Biochemist: The target is a DUF3791 domain-containing protein from Bacteroidales, and the binder is a 70-residue minibinder.

Target sequence: MSLRISSDEELKTIFVSSCIETVANHLECSASDVYLRMQRVGFIEGYIWKYYDTLHTQSREYVLDDVLEALNNWEKVKITNNKDT

Starting binder: MSAKELFMAVLGLLSGDDKEASKAALKYIKVVAKMWKAHEDEPDPDWEKLEKELEEAKEEIFKLFPELKQ

Computed backbone of the complex, before any changes:
């Protein structure tokens, strides 16, 4: 771990963890609940990881709002297609 | 095992039925989130302390799942 902190993958894992905790604190729910919501729609790799270069330069408030809006939109598309056929 | 592979495996433990595994996984996730906060907020974070906390959290996971150590 300490030998590889400078790698982009390590920075992205740290950022993703920060996003999960920030959302959990805002929604007043557990990190497990946030993870399950994100995992169900592939949000971690498909959104947060993919757009890391843009997201990590923004304020915490911007990232929180963006991630919440994007997650809701992804859930509406992906979960609705699976459940409401 | 790469840092991404370990991280994703630990995230999977959060949603599992094993409460000891979920507790260890949560500890790991909180340390990693603390590292990001220090990276963003502190001009000179105590990385040696944070890395020690991370290793302790990893050892708890490896105690439960020795196969992840390699």

Which site are we looking at?

Structural biologist: A mostly helical surface, together with the target's N-terminal end. The structures, and every verdict on whether an edit helps, hurts or leaves binding alone, are computed rather than measured.

Biochemist: The first candidate has Lys37Ala and Glu40Gln in the binder's second helix. Would it lose grip on the target?

Structural biologist: No, its predicted grip stays about the same. Neither it nor the start settles into a reliable placement, so there are no contacts to interpret. The start remains the current lead.

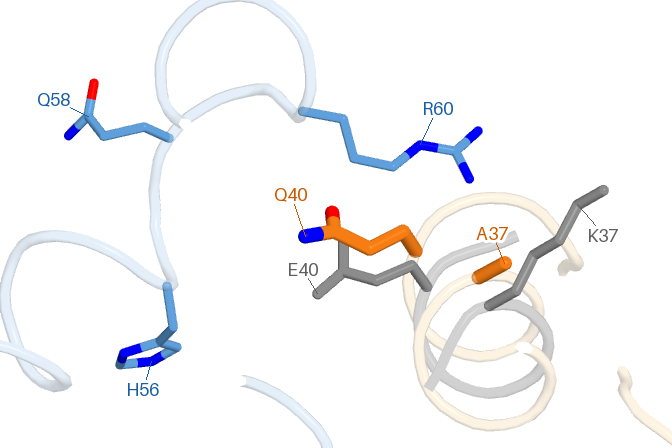
Lys37Ala and Glu40Gln, with old side chains gray, new ones orange, and target His56, Gln58 and Arg60 blue. Each close-up shows one of several predicted models, with close polar atoms joined by dashes; the text goes by what most predictions agree on, which may be fewer bonds.

Biochemist: Is Leu54Ala, in the third helix of that unplaced binder, expected to increase affinity?

Structural biologist: Yes, a large increase is expected, and this becomes the current lead. Ala54 has no consistent target contact, so the contacts don't explain it. The smaller side chain may change how the binder's helices settle together.

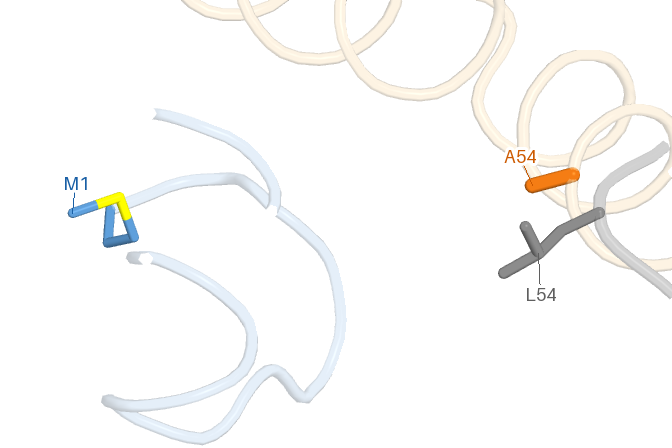
Leu54Ala with target Met1.

Biochemist: Binder Val32, in the second helix, rests against target Ile14. Would Val32Gln bind better or worse than the current lead?

Structural biologist: Better, by prediction, so it is carried forward. Gln32 still meets Ile14 and hydrogen-bonds to target Thr13 and Ser17, while binder Met35 also reaches Ile14. The amide probably suits these hydroxyls, which valine cannot pair with.

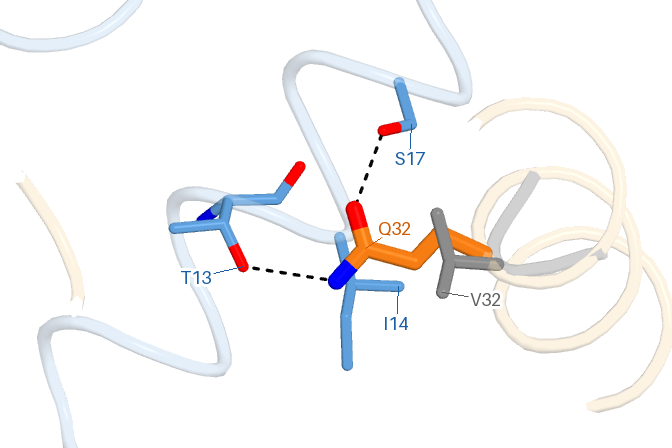
Val32Gln with target Thr13, Ile14 and Ser17.

Biochemist: Binder Glu48, in the third helix, has no regular target partner. Is Glu48Asp likely to reinforce the interaction?

Structural biologist: No, it is likely left as is. Asp48 forms a salt bridge with target Arg4, but without a computed benefit, and the edit is not kept.

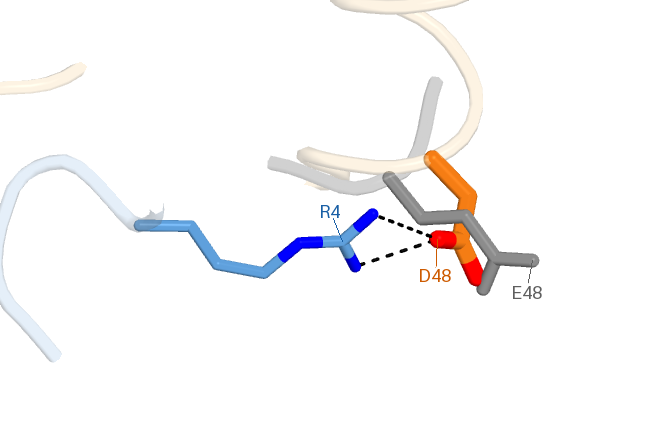
Glu48Asp with target Arg4.

Biochemist: Gln32Ile replaces the amide bonded to target Thr13 and Ser17. Would the binder lose grip?

Structural biologist: Yes, its modelled grip would loosen. Ile32 lies against target Ile14 and Ser17, but the hydrogen bonds vanish. With valine and isoleucine both behind glutamine, polar pairing seems to matter here.

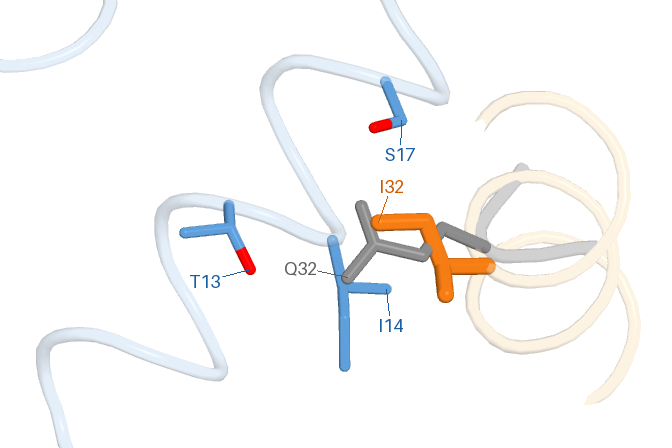
Gln32Ile with target Thr13, Ile14 and Ser17.

Biochemist: In the first helix, binder Leu14 touches target Ser32 and Tyr35, with a backbone hydrogen bond to Ser32. Should we expect Leu14Ala to increase affinity?

Structural biologist: No, a decrease is expected. Only the backbone bond survives, and binder Leu11 and Lys30 lose packing against target Ile20 and Glu21, respectively. Alanine is probably too short to seat this end of the helix.

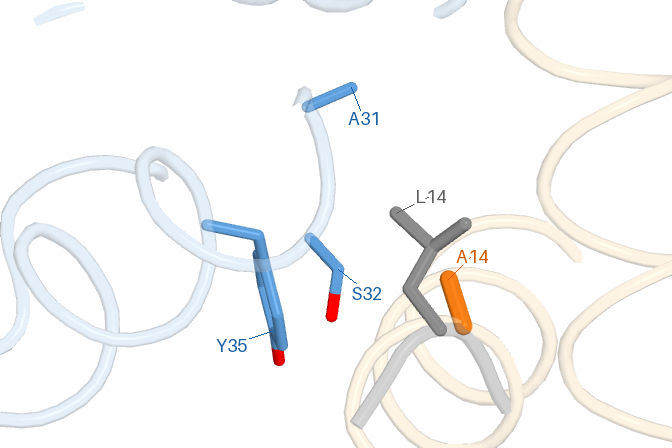
Leu14Ala with target Ala31, Ser32 and Tyr35.

Biochemist: Binder Lys4, in the first helix, salt-bridges target Glu45, lies against Trp49 and bonds to Glu9 through its backbone. Binder Lys37 grazes target Arg60. Would Lys4Asp with Lys37Arg bind better or worse?

Structural biologist: Worse than the current lead, as modelled. The salt bridge is gone, Asp4 sits near target Glu9, and Arg37 near target Arg60. Both bring like charges together, so either could be responsible.

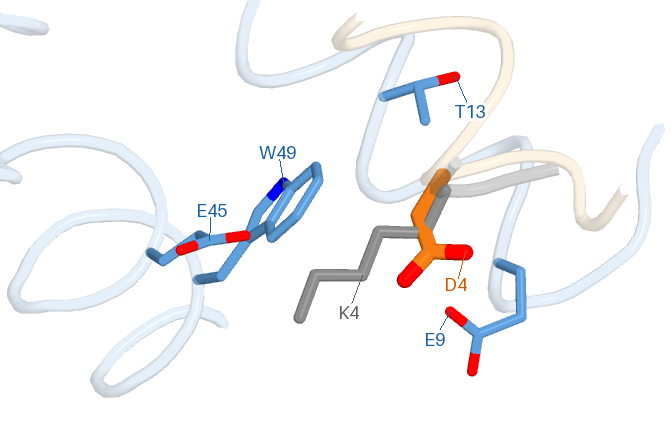
Lys4Asp with target Glu9, Thr13, Glu45 and Trp49.

Biochemist: Binder Phe7, also in the first helix, covers target Thr13 and Val16. Is Phe7Met likely to reinforce the interaction?

Structural biologist: No, it is predicted to undermine it. Met7 keeps both contacts and adds target Trp49, but packing is lost elsewhere, including binder Leu14 against target Tyr35. The rigid ring may position the helix better than a flexible chain.

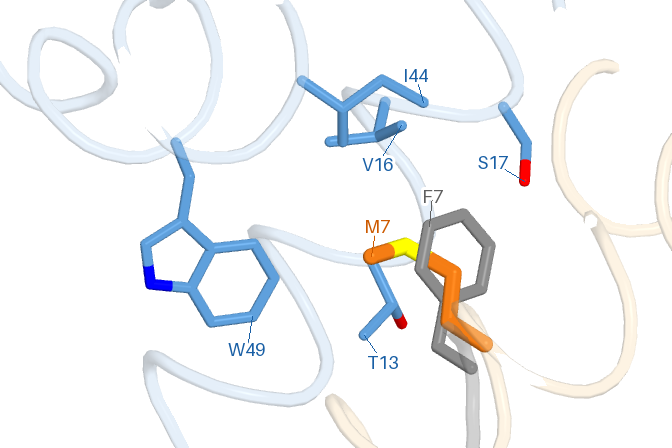
Phe7Met with target Thr13, Val16 and Trp49.

Biochemist: Binder Trp36, in the second helix, nestles among target Leu3, Ile14, Phe15, Ser18, Tyr52 and His56. Would Trp36Glu lose grip, combined with Phe7Leu over target Thr13 and Val16?

Structural biologist: Yes, the computed grip would loosen. Leu7 retains the ring's partners, but Glu36 reaches only target Ile14 and Ser18. A carboxylate probably suits this largely nonpolar patch poorly, though the two effects aren't separated.

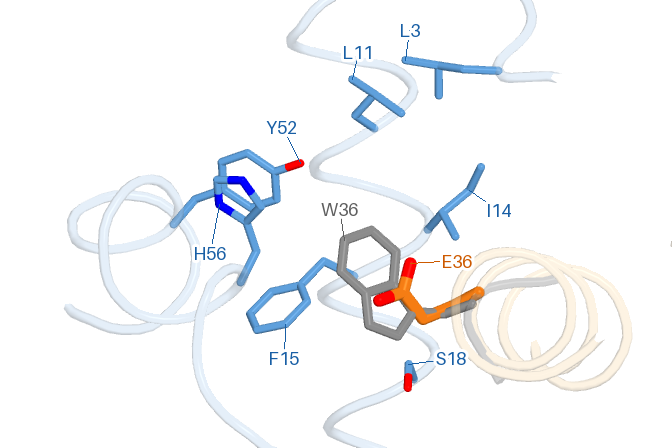
Trp36Glu with target Ile14, Phe15, Ser18 and His56.

Biochemist: Is Trp36Tyr alone, in that same patch, expected to raise affinity?

Structural biologist: No, little change is expected, and tryptophan stays. Tyr36 holds target Ile14, Phe15 and Ser18 and hydrogen-bonds to the backbone of His56. That bond may offset the lost packing on target Leu3 and Tyr52.

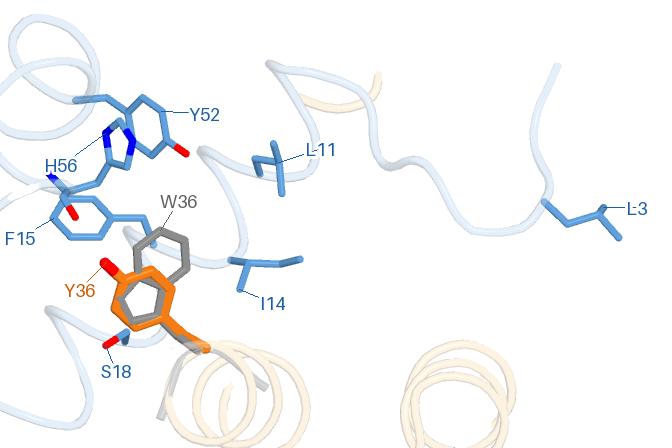
Trp36Tyr with target Ile14, Phe15, Ser18 and His56.

Biochemist: In the second helix, binder Ile29 touches target Ser17, while Lys37 brushes target Arg60. Would Ile29Val with Lys37Ala bind better or worse?

Structural biologist: Neither; the prediction is about the same, so the current lead stands. The smaller residues preserve those contacts, suggesting the extra length adds little. Binder Glu40 loses its salt bridge to Arg60 without evident cost.

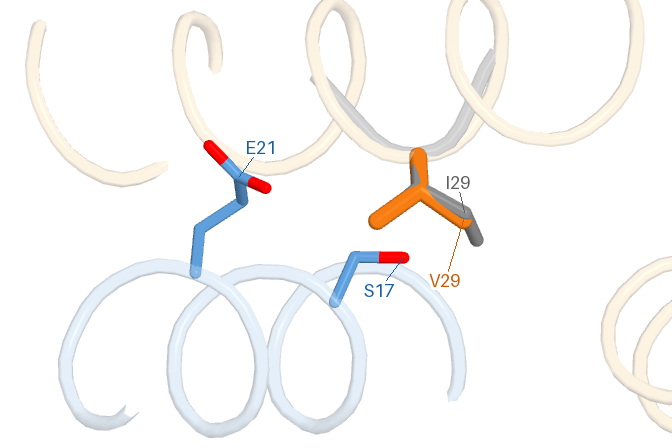
Ile29Val with target Ser17 and Glu21.

Biochemist: Binder Leu11, in the first helix, sits against target Ile20 and Tyr35, and Glu40 pairs with target Arg60. Are Leu11Gln and Glu40Arg likely to reinforce binding?

Structural biologist: No, they are predicted to undermine it severely. Gln11 keeps Tyr35 but loses Ile20, while Arg40 forfeits the salt bridge and only skims target Gln58. A polar amide on a hydrophobic surface is a plausible cause, but neither edit is isolated.

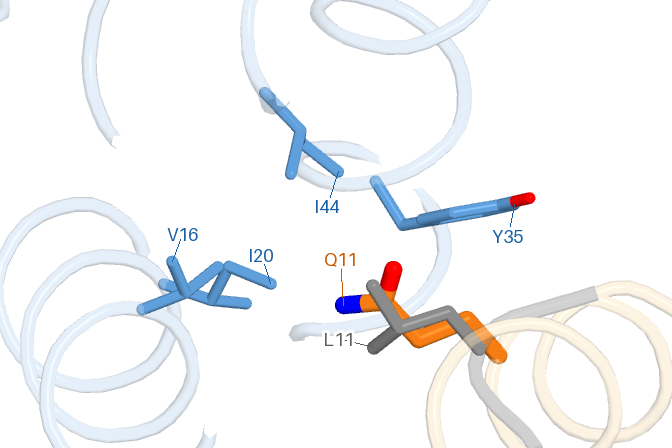
Leu11Gln with target Val16, Ile20, Tyr35 and Ile44.

Biochemist: Phe7Gln and Trp36Ile remove the ring over target Thr13 and Val16 and the ring in the patch around target Phe15. Would this candidate lose grip?

Structural biologist: Yes, its predicted grip would loosen greatly. Gln7 hydrogen-bonds to target Ser17 and the Thr13 backbone but leaves Val16. Ile36 retains only target Ile14, Phe15 and Ser18. The new bonds apparently cannot replace the combined aromatic packing.

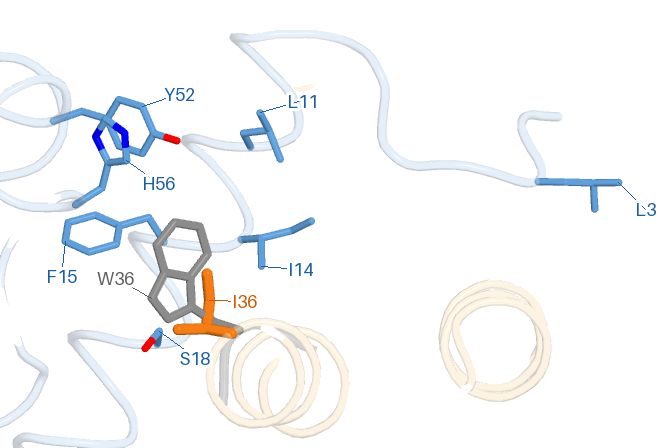
Trp36Ile with target Leu3, Ile14, Phe15, Ser18, Tyr52 and His56.

Biochemist: Binder Lys37 hardly reaches target Arg60. Is Lys37Ser expected to increase affinity?

Structural biologist: No change is expected, and it is not adopted. Ser37 makes the same glancing contact, which suggests a peripheral position.

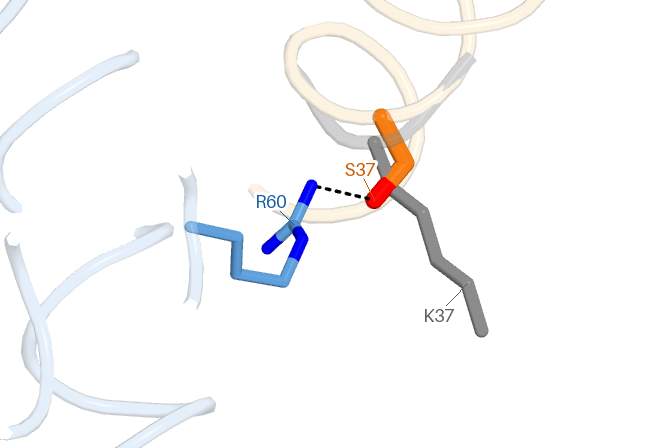
Lys37Ser with target Arg60.

Biochemist: Binder Ala33, in the second helix, touches target Glu21. Would Ala33Thr bind better or worse?

Structural biologist: About the same in the prediction, so alanine stays. Thr33 adds packing on target Ser18 and a hydrogen bond to the Ser17 backbone. Losses elsewhere, including binder Trp47 against target Leu3, may cancel the gain.

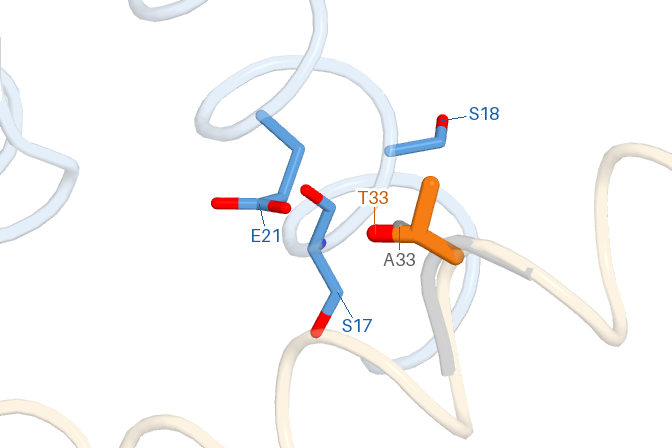
Ala33Thr with target Ser17, Ser18 and Glu21.

Biochemist: Lys4Trp replaces the lysine paired with target Glu45, and Glu48Asp changes a residue with no lasting contact. Are they likely to reinforce the interaction?

Structural biologist: No, the modelled interaction weakens. Trp4 spreads across target Glu9, Thr13, Ile44, Glu45 and Trp49 and hydrogen-bonds to Glu45, but the salt bridge is lost. Asp48 finds no partner. Since Glu48Asp alone is neutral, the likelier cause is losing the lysine.

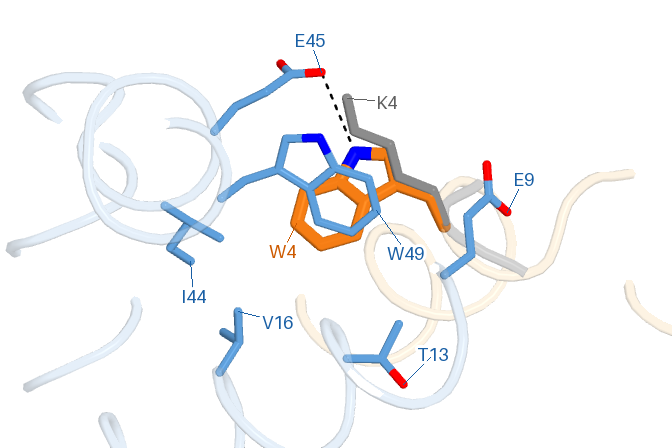
Lys4Trp with target Glu9, Thr13, Ile44, Glu45 and Trp49.

Biochemist: Binder Glu40 salt-bridges target Arg60, and Glu51, in the binder's third helix, just grazes target Ile5. Would Glu40Lys with Glu51Phe lose grip?

Structural biologist: No, its predicted grip would tighten, making it the current lead. Lys40 hydrogen-bonds to the backbones of target His56 and Gln58 and lies along Arg60. Phe51 gathers target Met1, Leu3 and Ile5. An amine suits backbone carbonyls and a ring suits nonpolar side chains, so either or both may contribute.

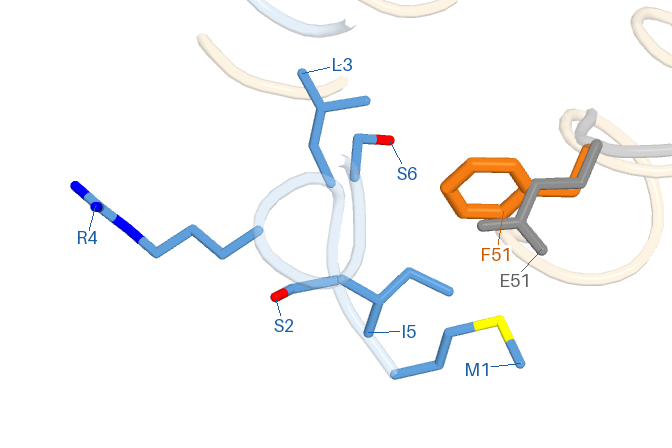
Glu51Phe with target Met1, Leu3 and Ile5.

Biochemist: Lys4Glu and Lys40Ser replace the lysines bonded to target Glu45 and to that stretch of backbone. Is an increase in affinity expected?

Structural biologist: No, a decrease is expected. Glu4 loses the salt bridge and approaches the like charge of target Glu9. Ser40 loses the backbone bonds and scarcely meets target Arg60. Both changes plausibly hurt.

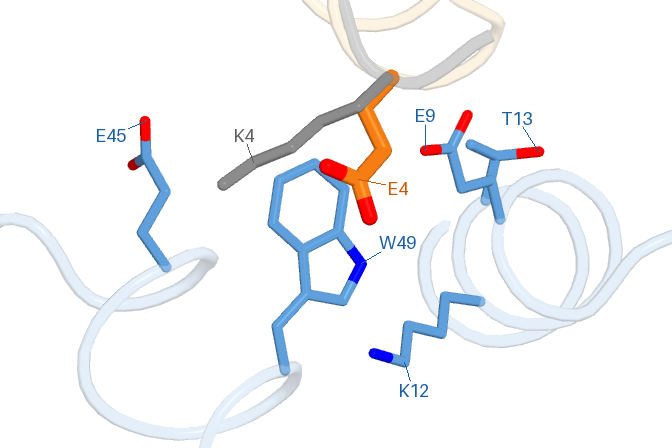
Lys4Glu with target Glu9, Glu45 and Trp49.

Biochemist: Binder Phe7 covers target Thr13 and Val16, and Lys37 now rests on target Arg60. Would Phe7Thr with Lys37Glu bind better or worse?

Structural biologist: Worse than the current lead, as computed. Glu37 gains a salt bridge to Arg60 and a hydrogen bond to target Ser18. However, Thr7 loses Val16, and binder Leu14 and Ser15 lose target Tyr35. Poorer seating of the first helix may outweigh the polar gains.

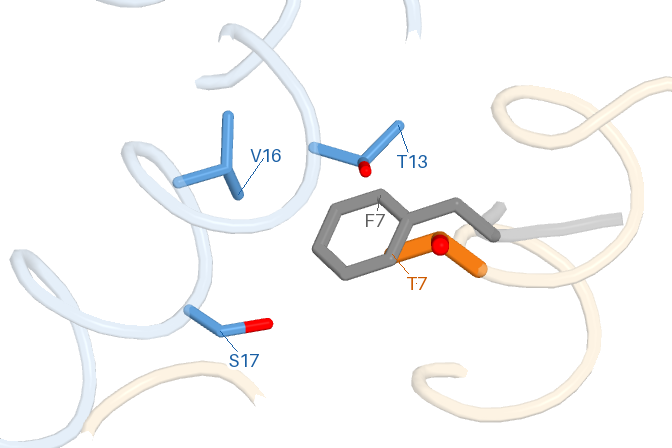
Phe7Thr with target Thr13, Val16 and Ser17.

Biochemist: Which design comes out best overall?

Structural biologist: The one carrying Leu54Ala, Val32Gln, Glu40Lys and Glu51Phe. It is predicted to bind far better than the start, with a confidently modelled interface.

Its sequence: MSAKELFMAVLGLLSGDDKEASKAALKYIKVQAKMWKAHKDEPDPDWEKLFKEAEEAKEEIFKLFPELKQ

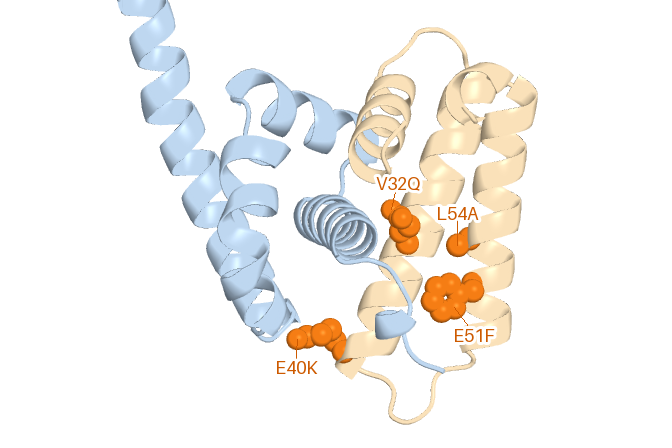
The whole final complex, with the target pale blue, the binder pale orange and side chains that differ from the start as orange spheres.

Biochemist: So what does this target want from a binder?

Structural biologist: On the binder's first helix, the predictions favor lysine at 4, beside target Glu9 and Glu45, phenylalanine at 7 over target Val16, and leucines at 11 and 14 against target Tyr35. The case for Leu11 rests on a paired edit.

On the second helix, they favor glutamine at 32 for target Thr13 and Ser17, and tryptophan or tyrosine at 36. Lys40 and the third helix's Phe51 are favored as a pair, reaching target backbone and the nonpolar N-terminal end. Alanine at 54 is strongly favored over leucine, apparently indirectly.

Binder positions 29, 33, 37 and 48 tolerate some substitutions without predicted gain. The predictions argue against acids or tryptophan at 4, valine or isoleucine at 32, trimming Leu14, and giving up the ring at 7 or, less certainly, at 36. Extra hydrogen bonds or salt bridges are not expected to be enough when that packing is lost.